Nanobody variants against the alkaline proteinase inhibitor of Yersinia ruckeri

Target sequence: SSLVLPKVGDLSGQWQLQLNVSGAKICDIELKNTPITPDLIWHASGDTDCLSQLLGSAPQGWRPTPDGIMLTDETGSAVAFFERAQNGYENTLPDDAGVIVLRRVQE

Starting nanobody, numbered sequentially along the chain: EVQLVESGGGLVQPGRSLTLSCAASGSTFGYVLRGWYRQAPGKQRELVAAIIAGITKYADSVKGRFTISRDNAKNSIYLQMNSLRPEDTALYYCARLRLGRDNLDYWGQGTQVTVSS

Predicted starting complex, target first:
């Protein structure tokens, strides 16, 4: 059971994205439990300008994977992938260029 | 489908300046990193300067001497290199990176910078 795909309801909610450097802007994003395409893609929304600057485009969807969270456009094409890490999810850029962190907002 | 073309390299004396340019053809949508890397003979490639999410990052060895800039209308990035030193001798590449499960990266052919007296 350690390799079970996370349920959408377990990952849905309020999250934040940030490049892991001092002074980086924090982008709010909500991972919704509302499907775009049943059983494949769920709605994501947030600060479009912030997300576009951080990720290169603002995601409109998301899906869980066994090893992470995929943020997508409305058709399910990849915008960014974040692999599971100790304090959330991460995308590590090559050549020590930085780490983009996706972490849940504490309620 | 993205092509990157570097220019502006050359042979210069220590203390002089050069401006490198990198023009991109193709879509500019969706890139998280726009940057300059360099590789000297016998050394590993290193990040020199980058614009990531609106934030500039510089290698310690070039801070205060090099400046990266961006011209979105020309789909270009630039590297202003001042106070050049022999250790700056390298092949300079521009690169663009998109996020994904396996991050997609695009590299130019490189432009040689040689700093010698």
């Amino acid at each position: 059971s350690s390799l079970v795909l996370p349920k959408v309801g377990d990952l849905s909610g309020q999250w934040q994205l940030q490049l892991n450097v001092s002074g980086a802007k924090i982008c709010d994003i909500e991972l919704k439990n509302t499907p775009i395409t049943p059983d494949l893609i769920w709605h994501a929304s947030g600060d479009t300008d912030c997300l576009s600057q951080l990720l290169g485009s603002a995601p409109q969807g998301w899906r869980p994977t066994p090893d992470g969270i995929m943020l997508t456009d409305e058709t399910g094409s990849a915008v960014a992938f974040f692999e599971r890490a100790q304090n959330g999810y991460e995308n590590t850029l090559p050549d020590d260029a930085g780490v983009i962190v996706l972490r849940r907002v504490q309620e | 489908e993205v092509q990157l073309v570097e220019s502006g390299g050359g042979l210069v004396q220590p203390g002089r300046s050069l401006t490198l340019s990198c023009a991109a053809s193709g879509s500019t949508f969706g890139y998280v990193l726009r940057g300059w890397y360099r590789q000297a003979p016998g050394k590993q490639r290193e990040l020199v300067a980058a614009i990531i999410a609106g934030i500039t990052k510089y290698a310690d060895s070039v801070k205060g001497r090099f400046t990266i800039s961006r011209d979105n209308a020309k789909n270009s990035i630039y590297l202003q290199m001042n106070s050049l030193r022999p250790e700056d001798t390298a092949l300079y590449y521009c690169a663009r990176l998109r996020l994904g499960r396996d991050n997609l990266d695009y590299w130019g052919q490189g432009t040689q910078v040689t700093v010698s007296s």

All structures and changes in binding described here are predicted, not measured.

What does F29L/I55F/R101Y, one mutation in each CDR loop, do to the starting nanobody?

Prediction: Computed binding probably goes down. F55 reaches more of the target, adding L19 and G23, but Y101 loses arginine's salt bridge to target D67, and L29 gives up the packing against target S57. The effects cannot be separated. The start remains the reference, the best design so far, on which the next variant is built.

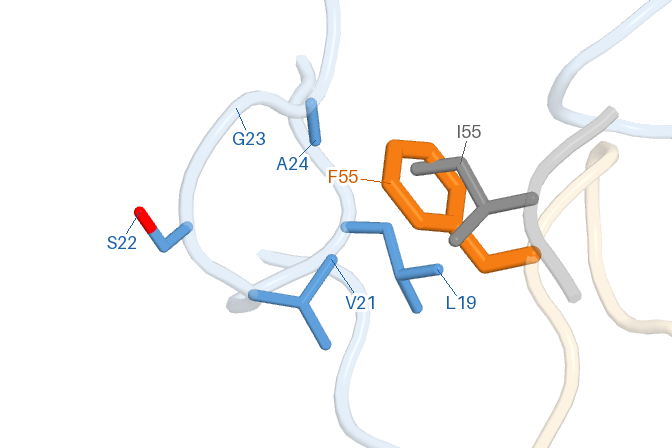
I55F beside target L19, V21, G23 and A24, with the old side chain gray, the new one orange and the target blue. Throughout, dashed lines are the polar contacts of just the one model drawn; the description keeps to bonds found in a majority of the models.

How does L33Y/I55Y/R98G, also spanning all three loops, compare?

Prediction: The modelled interface improves, and this becomes the reference. Y33 rests against target P94 and A97, where leucine only grazed A97. Y55 keeps isoleucine's contacts with target V21 and A24, adds L19 and hydrogen bonds to the K25 backbone. Position 98 has no steady contact before or after. The tyrosines plausibly help, though neither is tested alone here.

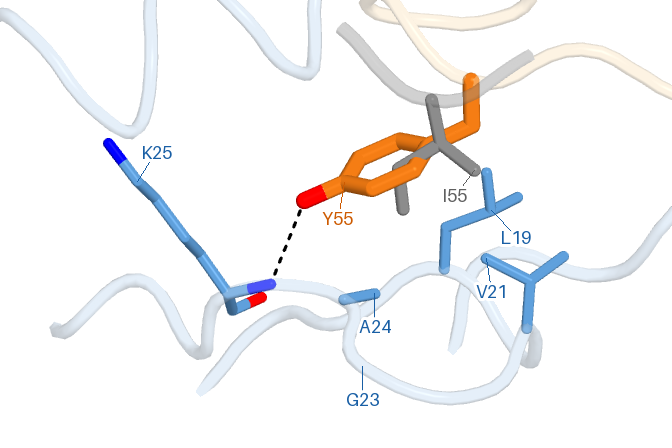
I55Y beside target L19, V21, A24 and K25.

What follows from G30W/Y33W in CDR1?

Prediction: The variant is inferior by the score. W30 finds no stable partner. W33 meets target L19 and L93, but binder I52 loses those same residues, suggesting that the larger ring displaces its neighbor.

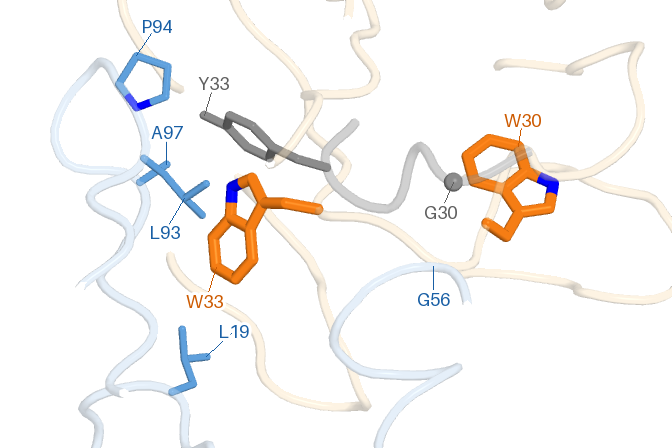
G30W/Y33W with target L19, G56, L93 and A97.

What if K57L/R101L replaces positive charges in CDR2 and CDR3?

Prediction: The pair is expected to reduce affinity. L57 loses lysine's hydrogen bond to the target D96 backbone. L101 lies against target M70 and F81 but cannot form the salt bridge to D67. Either polar loss could contribute.

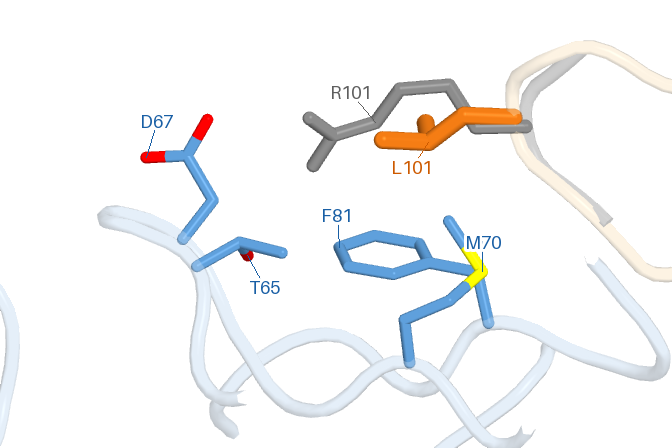
R101L beside target D67, M70 and F81.

What does Y33L, restoring the original CDR1 residue, do alone?

Prediction: Computed binding is about unchanged, and Y33 stays. Leucine touches target L93 instead of P94 and A97, apparently an even trade. This points to I55Y, R98G or both as the source of the earlier gain.

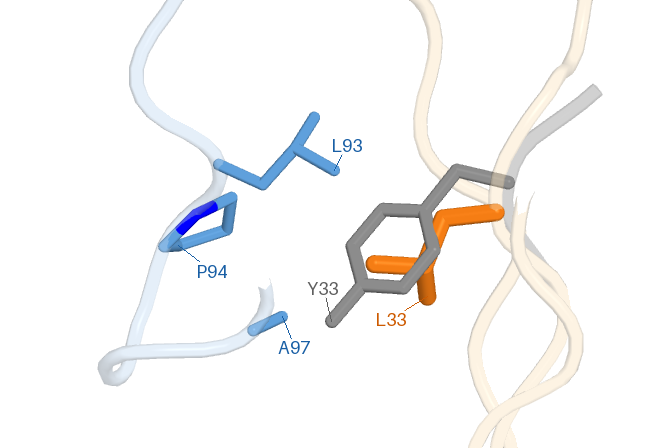
Y33L beside target L93, P94 and A97.

How does F29S/Y55V, in CDR1 and CDR2, fare?

Prediction: The modelled interface probably deteriorates. V55 still reaches target L19 and V21 but loses A24 and the hydrogen bond to K25. Position 29 only skims the target either way, so shortening residue 55 is the likelier cause.

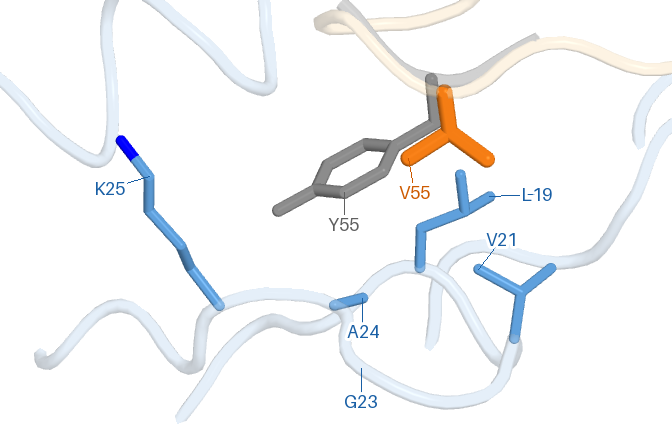
Y55V beside target L19, V21, A24 and K25.

What comes of V32P/L97F, in CDR1 and CDR3?

Prediction: Computed binding goes up, and both mutations enter the reference. P32 lies against target L55 and G56, where valine met L54 and L55, while F97 keeps leucine's contact with target P94. Binder Y33 gains a hydrogen bond to the target L54 backbone, though binder Y55 loses its bond to target K25. Proline may steady CDR1, but the credit could belong to either mutation.

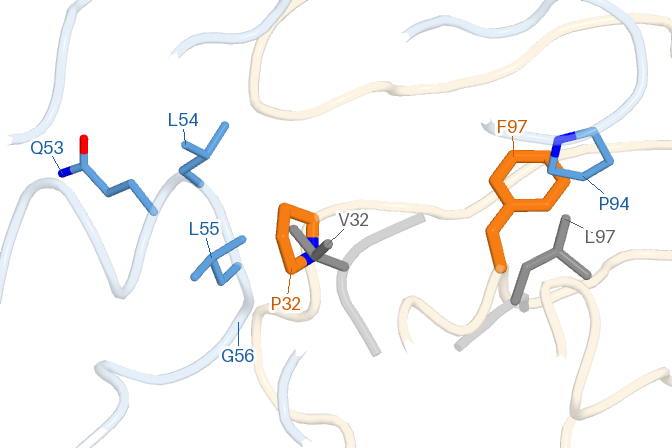
V32P/L97F with target L54, L55, G56 and P94.

What does F29S in CDR1 do by itself?

Prediction: The variant is slightly superior by the score and becomes the reference. F29 had no lasting contact, and serine only brushes target G56. The benefit may be indirect: binder G30 gains a backbone hydrogen bond with G56, and binder Y33 moves its bond from target L54 to P94.

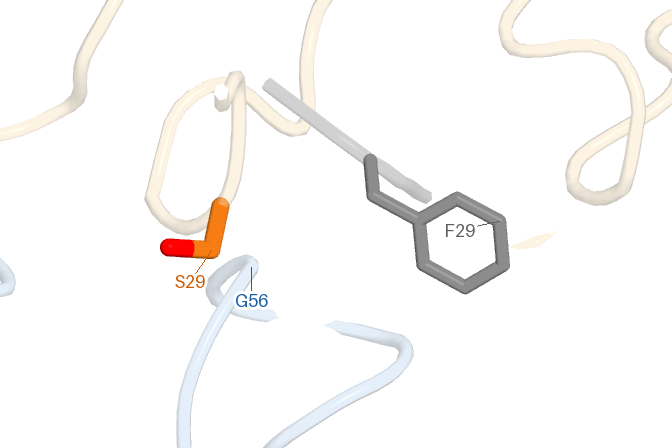
F29S near target G56, with the old binder laid onto the new pose.

What happens with R101P/D102G in CDR3?

Prediction: The modelled interface holds about level, and the reference stays. P101 exchanges the salt bridge to target D67 for nonpolar contact with M70, while still touching F81. Position 102 engages the target in neither form.

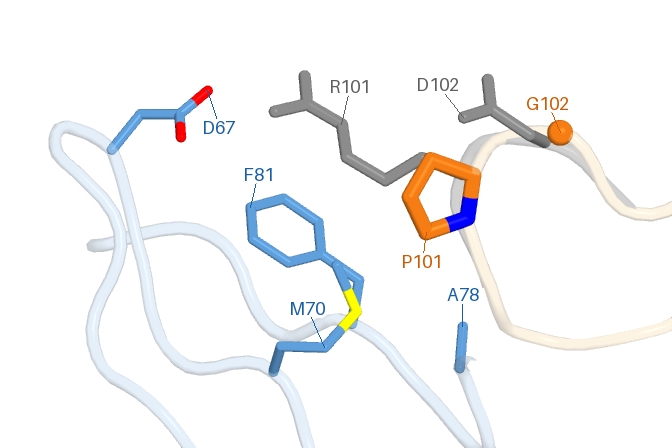
R101P/D102G near target D67, M70 and F81.

How does Y33M/L99E/R101Y, in CDR1 and CDR3, compare?

Prediction: Computed binding goes down sharply. No reliable pose emerges, so the new contacts cannot be read. L99 sat among target L55, A80 and I100, and placing a charge in that hydrophobic patch is a likely cause, though the other mutations may contribute.

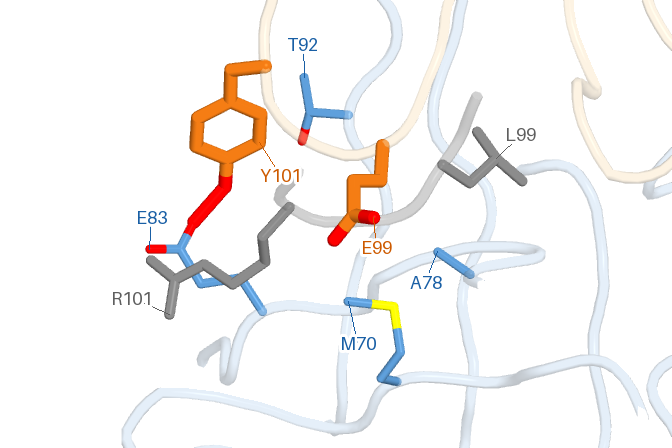
L99E/R101Y with target M70, A78, E83 and T92, the old binder laid onto the new pose.

What is the effect of R101P alone?

Prediction: Expected affinity is about the same, and R101 is retained. Proline again meets target M70 and F81. The salt bridge to target D67 therefore looks dispensable, perhaps because nonpolar contact compensates.

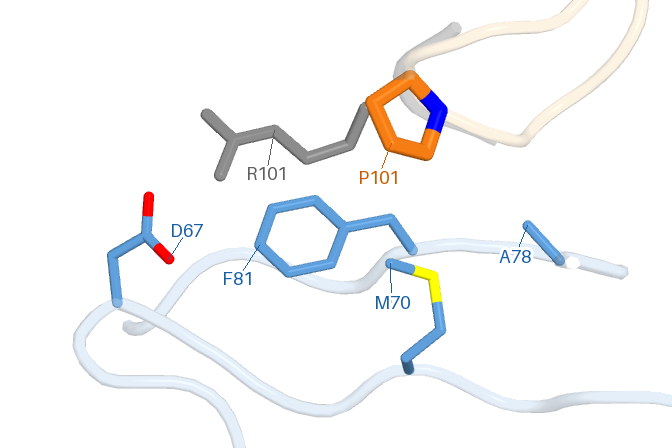
R101P beside target D67, M70 and F81.

What about T28I/R101P, which adds a CDR1 mutation?

Prediction: The modelled interface deteriorates. P101 behaves as before, and residue 28 makes no steady contact in either form, yet binder G30 and Y33 lose their hydrogen bonds to target G56 and P94. Since R101P alone is neutral, T28I may act by disturbing CDR1.

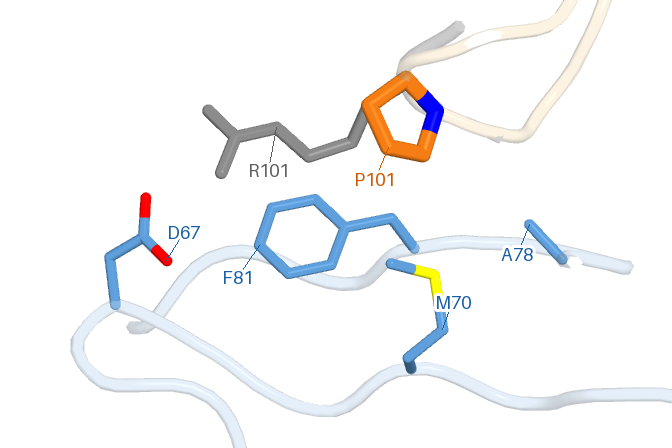
R101P near target D67, M70, A78 and F81.

And R34M/R101P, with a mutation at the other end of CDR1?

Prediction: This pair is expected to reduce affinity. Neither R34 nor M34 holds the target, but the pose shifts, the same CDR1 hydrogen bonds disappear, and binder P32 leaves target L55. R34 may support the loop from outside the interface.

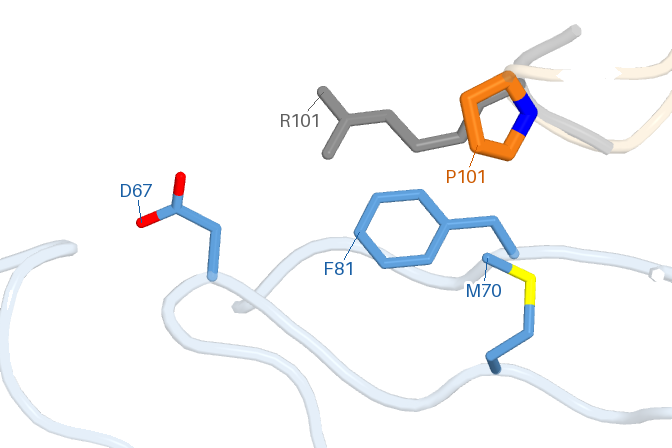
R101P with target D67, M70 and F81.

What does P32L do in CDR1?

Prediction: The variant is far inferior by the score. Leucine keeps contact with target G56 but loses L55, and binder G30 and Y33 again lose their bonds to target G56 and P94. Proline's constrained backbone seems to matter more here than hydrophobic bulk.

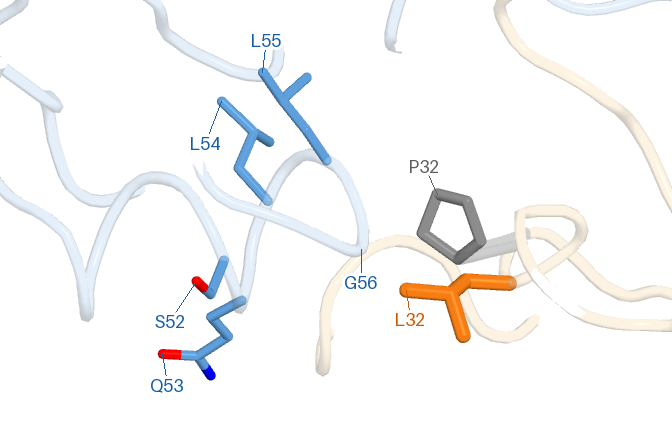
P32L beside target L54, L55 and G56.

How does Y33L fare now that proline precedes it?

Prediction: Computed binding is again about level, and Y33 stays. Leucine gives up the hydrogen bond to target P94 but nestles against L93 and P94, so nonpolar contact appears sufficient.

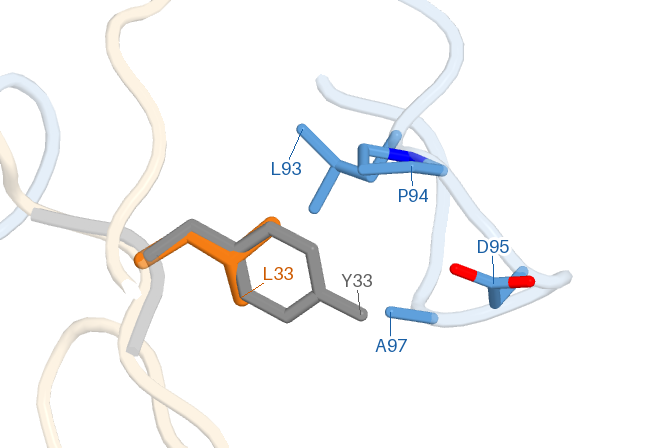
Y33L near target L93, P94, D95 and A97.

What follows from R101P/L104N in CDR3?

Prediction: The variant is comparable by the score and is not adopted. P101 touches target M70 in place of D67 and F81, and neither residue at 104 has a steady partner on the target.

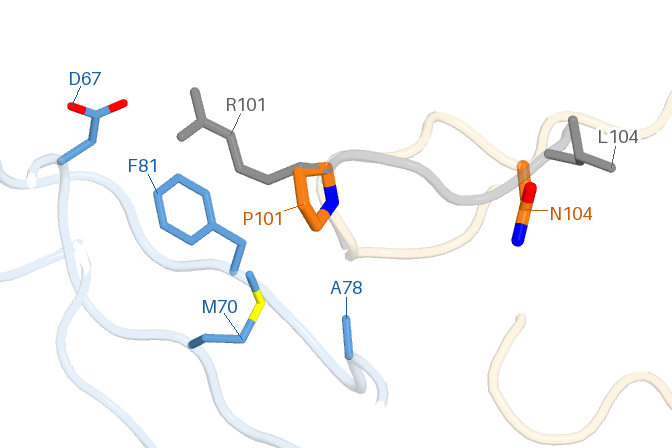
R101P/L104N with target D67, M70 and F81.

What does S29H/Y31T/A53T do across CDR1 and CDR2?

Prediction: The modelled interface deteriorates greatly. H29 gains contact with target G56 and S57, including a hydrogen bond, T31 loses tyrosine's light touch on G56, and T53 meets target L54 as alanine did. Binder G30 and Y33 lose their bonds to target G56 and P94. These contacts neither explain the size of the drop nor single out a mutation.

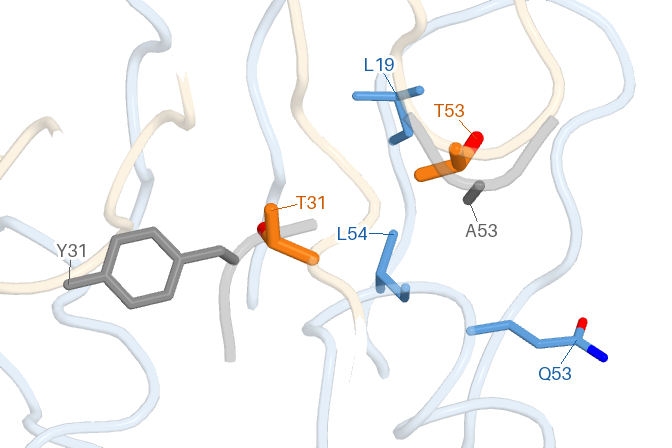
Y31T/A53T with target L19, Q53 and L54.

What is the effect of L99A in CDR3?

Prediction: It is expected to reduce affinity greatly. Alanine keeps the backbone's hydrogen bonds to target F81 and N91 and still touches A80, but no longer reaches L55 or I100. Filling this hydrophobic patch appears to be leucine's main contribution.

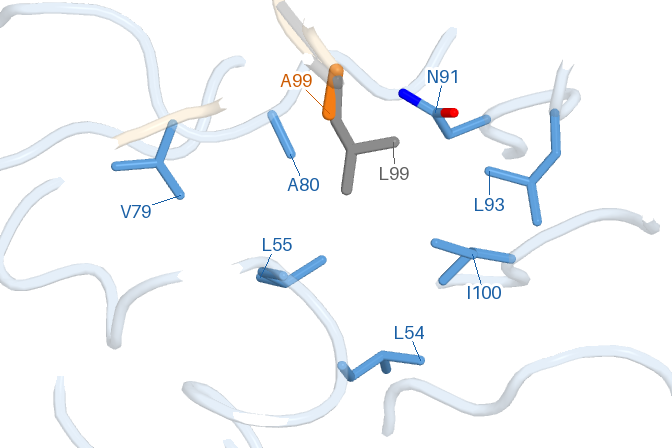
L99A among target L55, A80, N91 and I100.

How does Y55L in CDR2 compare?

Prediction: Computed binding goes down. The reference's tyrosine spans target L19, V21 and A24 and hydrogen bonds to the K25 backbone, whereas leucine retains only A24. As with valine, a smaller aliphatic side chain seems a poor substitute.

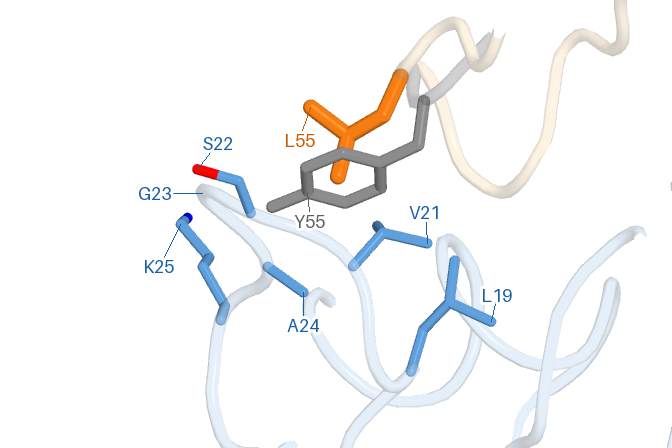
Y55L beside target L19, V21, A24 and K25.

The best design overall carries F29S/V32P/L33Y/I55Y/L97F/R98G and is far superior to the start by the score. Its sequence is: EVQLVESGGGLVQPGRSLTLSCAASGSTSGYPYRGWYRQAPGKQRELVAAIIAGYTKYADSVKGRFTISRDNAKNSIYLQMNSLRPEDTALYYCARFGLGRDNLDYWGQGTQVTVSS

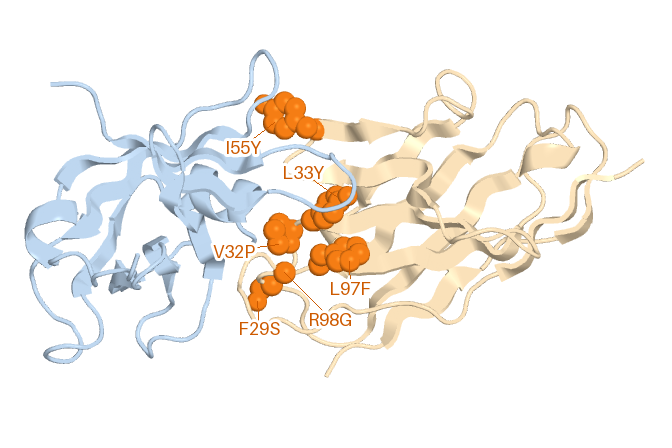
The final complex, with the target pale blue, the binder pale orange and side chains that differ from the start as orange spheres.

The predictions favor leucine at binder position 99 to fill the patch formed by target L55, A80 and I100, proline at 32 against target L55 and G56, and tyrosine at 55 to cover target L19, V21 and A24 while bonding to the K25 backbone. Serine at 29 helps slightly, perhaps by letting binder G30 pair with target G56. Binder Y37, L47, K57 and F97 engage the target loop from P94 to A97, though none is tested alone.

Binder position 33 accepts tyrosine or leucine, and 101 arginine or proline. The predictions disfavor shrinking L99 or placing leucine at 32 or 55. Less certainly, since the mutations come in combinations, they also disfavor a charge at 99, tryptophans at 30 and 33, and replacing T28 or R34, which may shape CDR1 without holding the target themselves.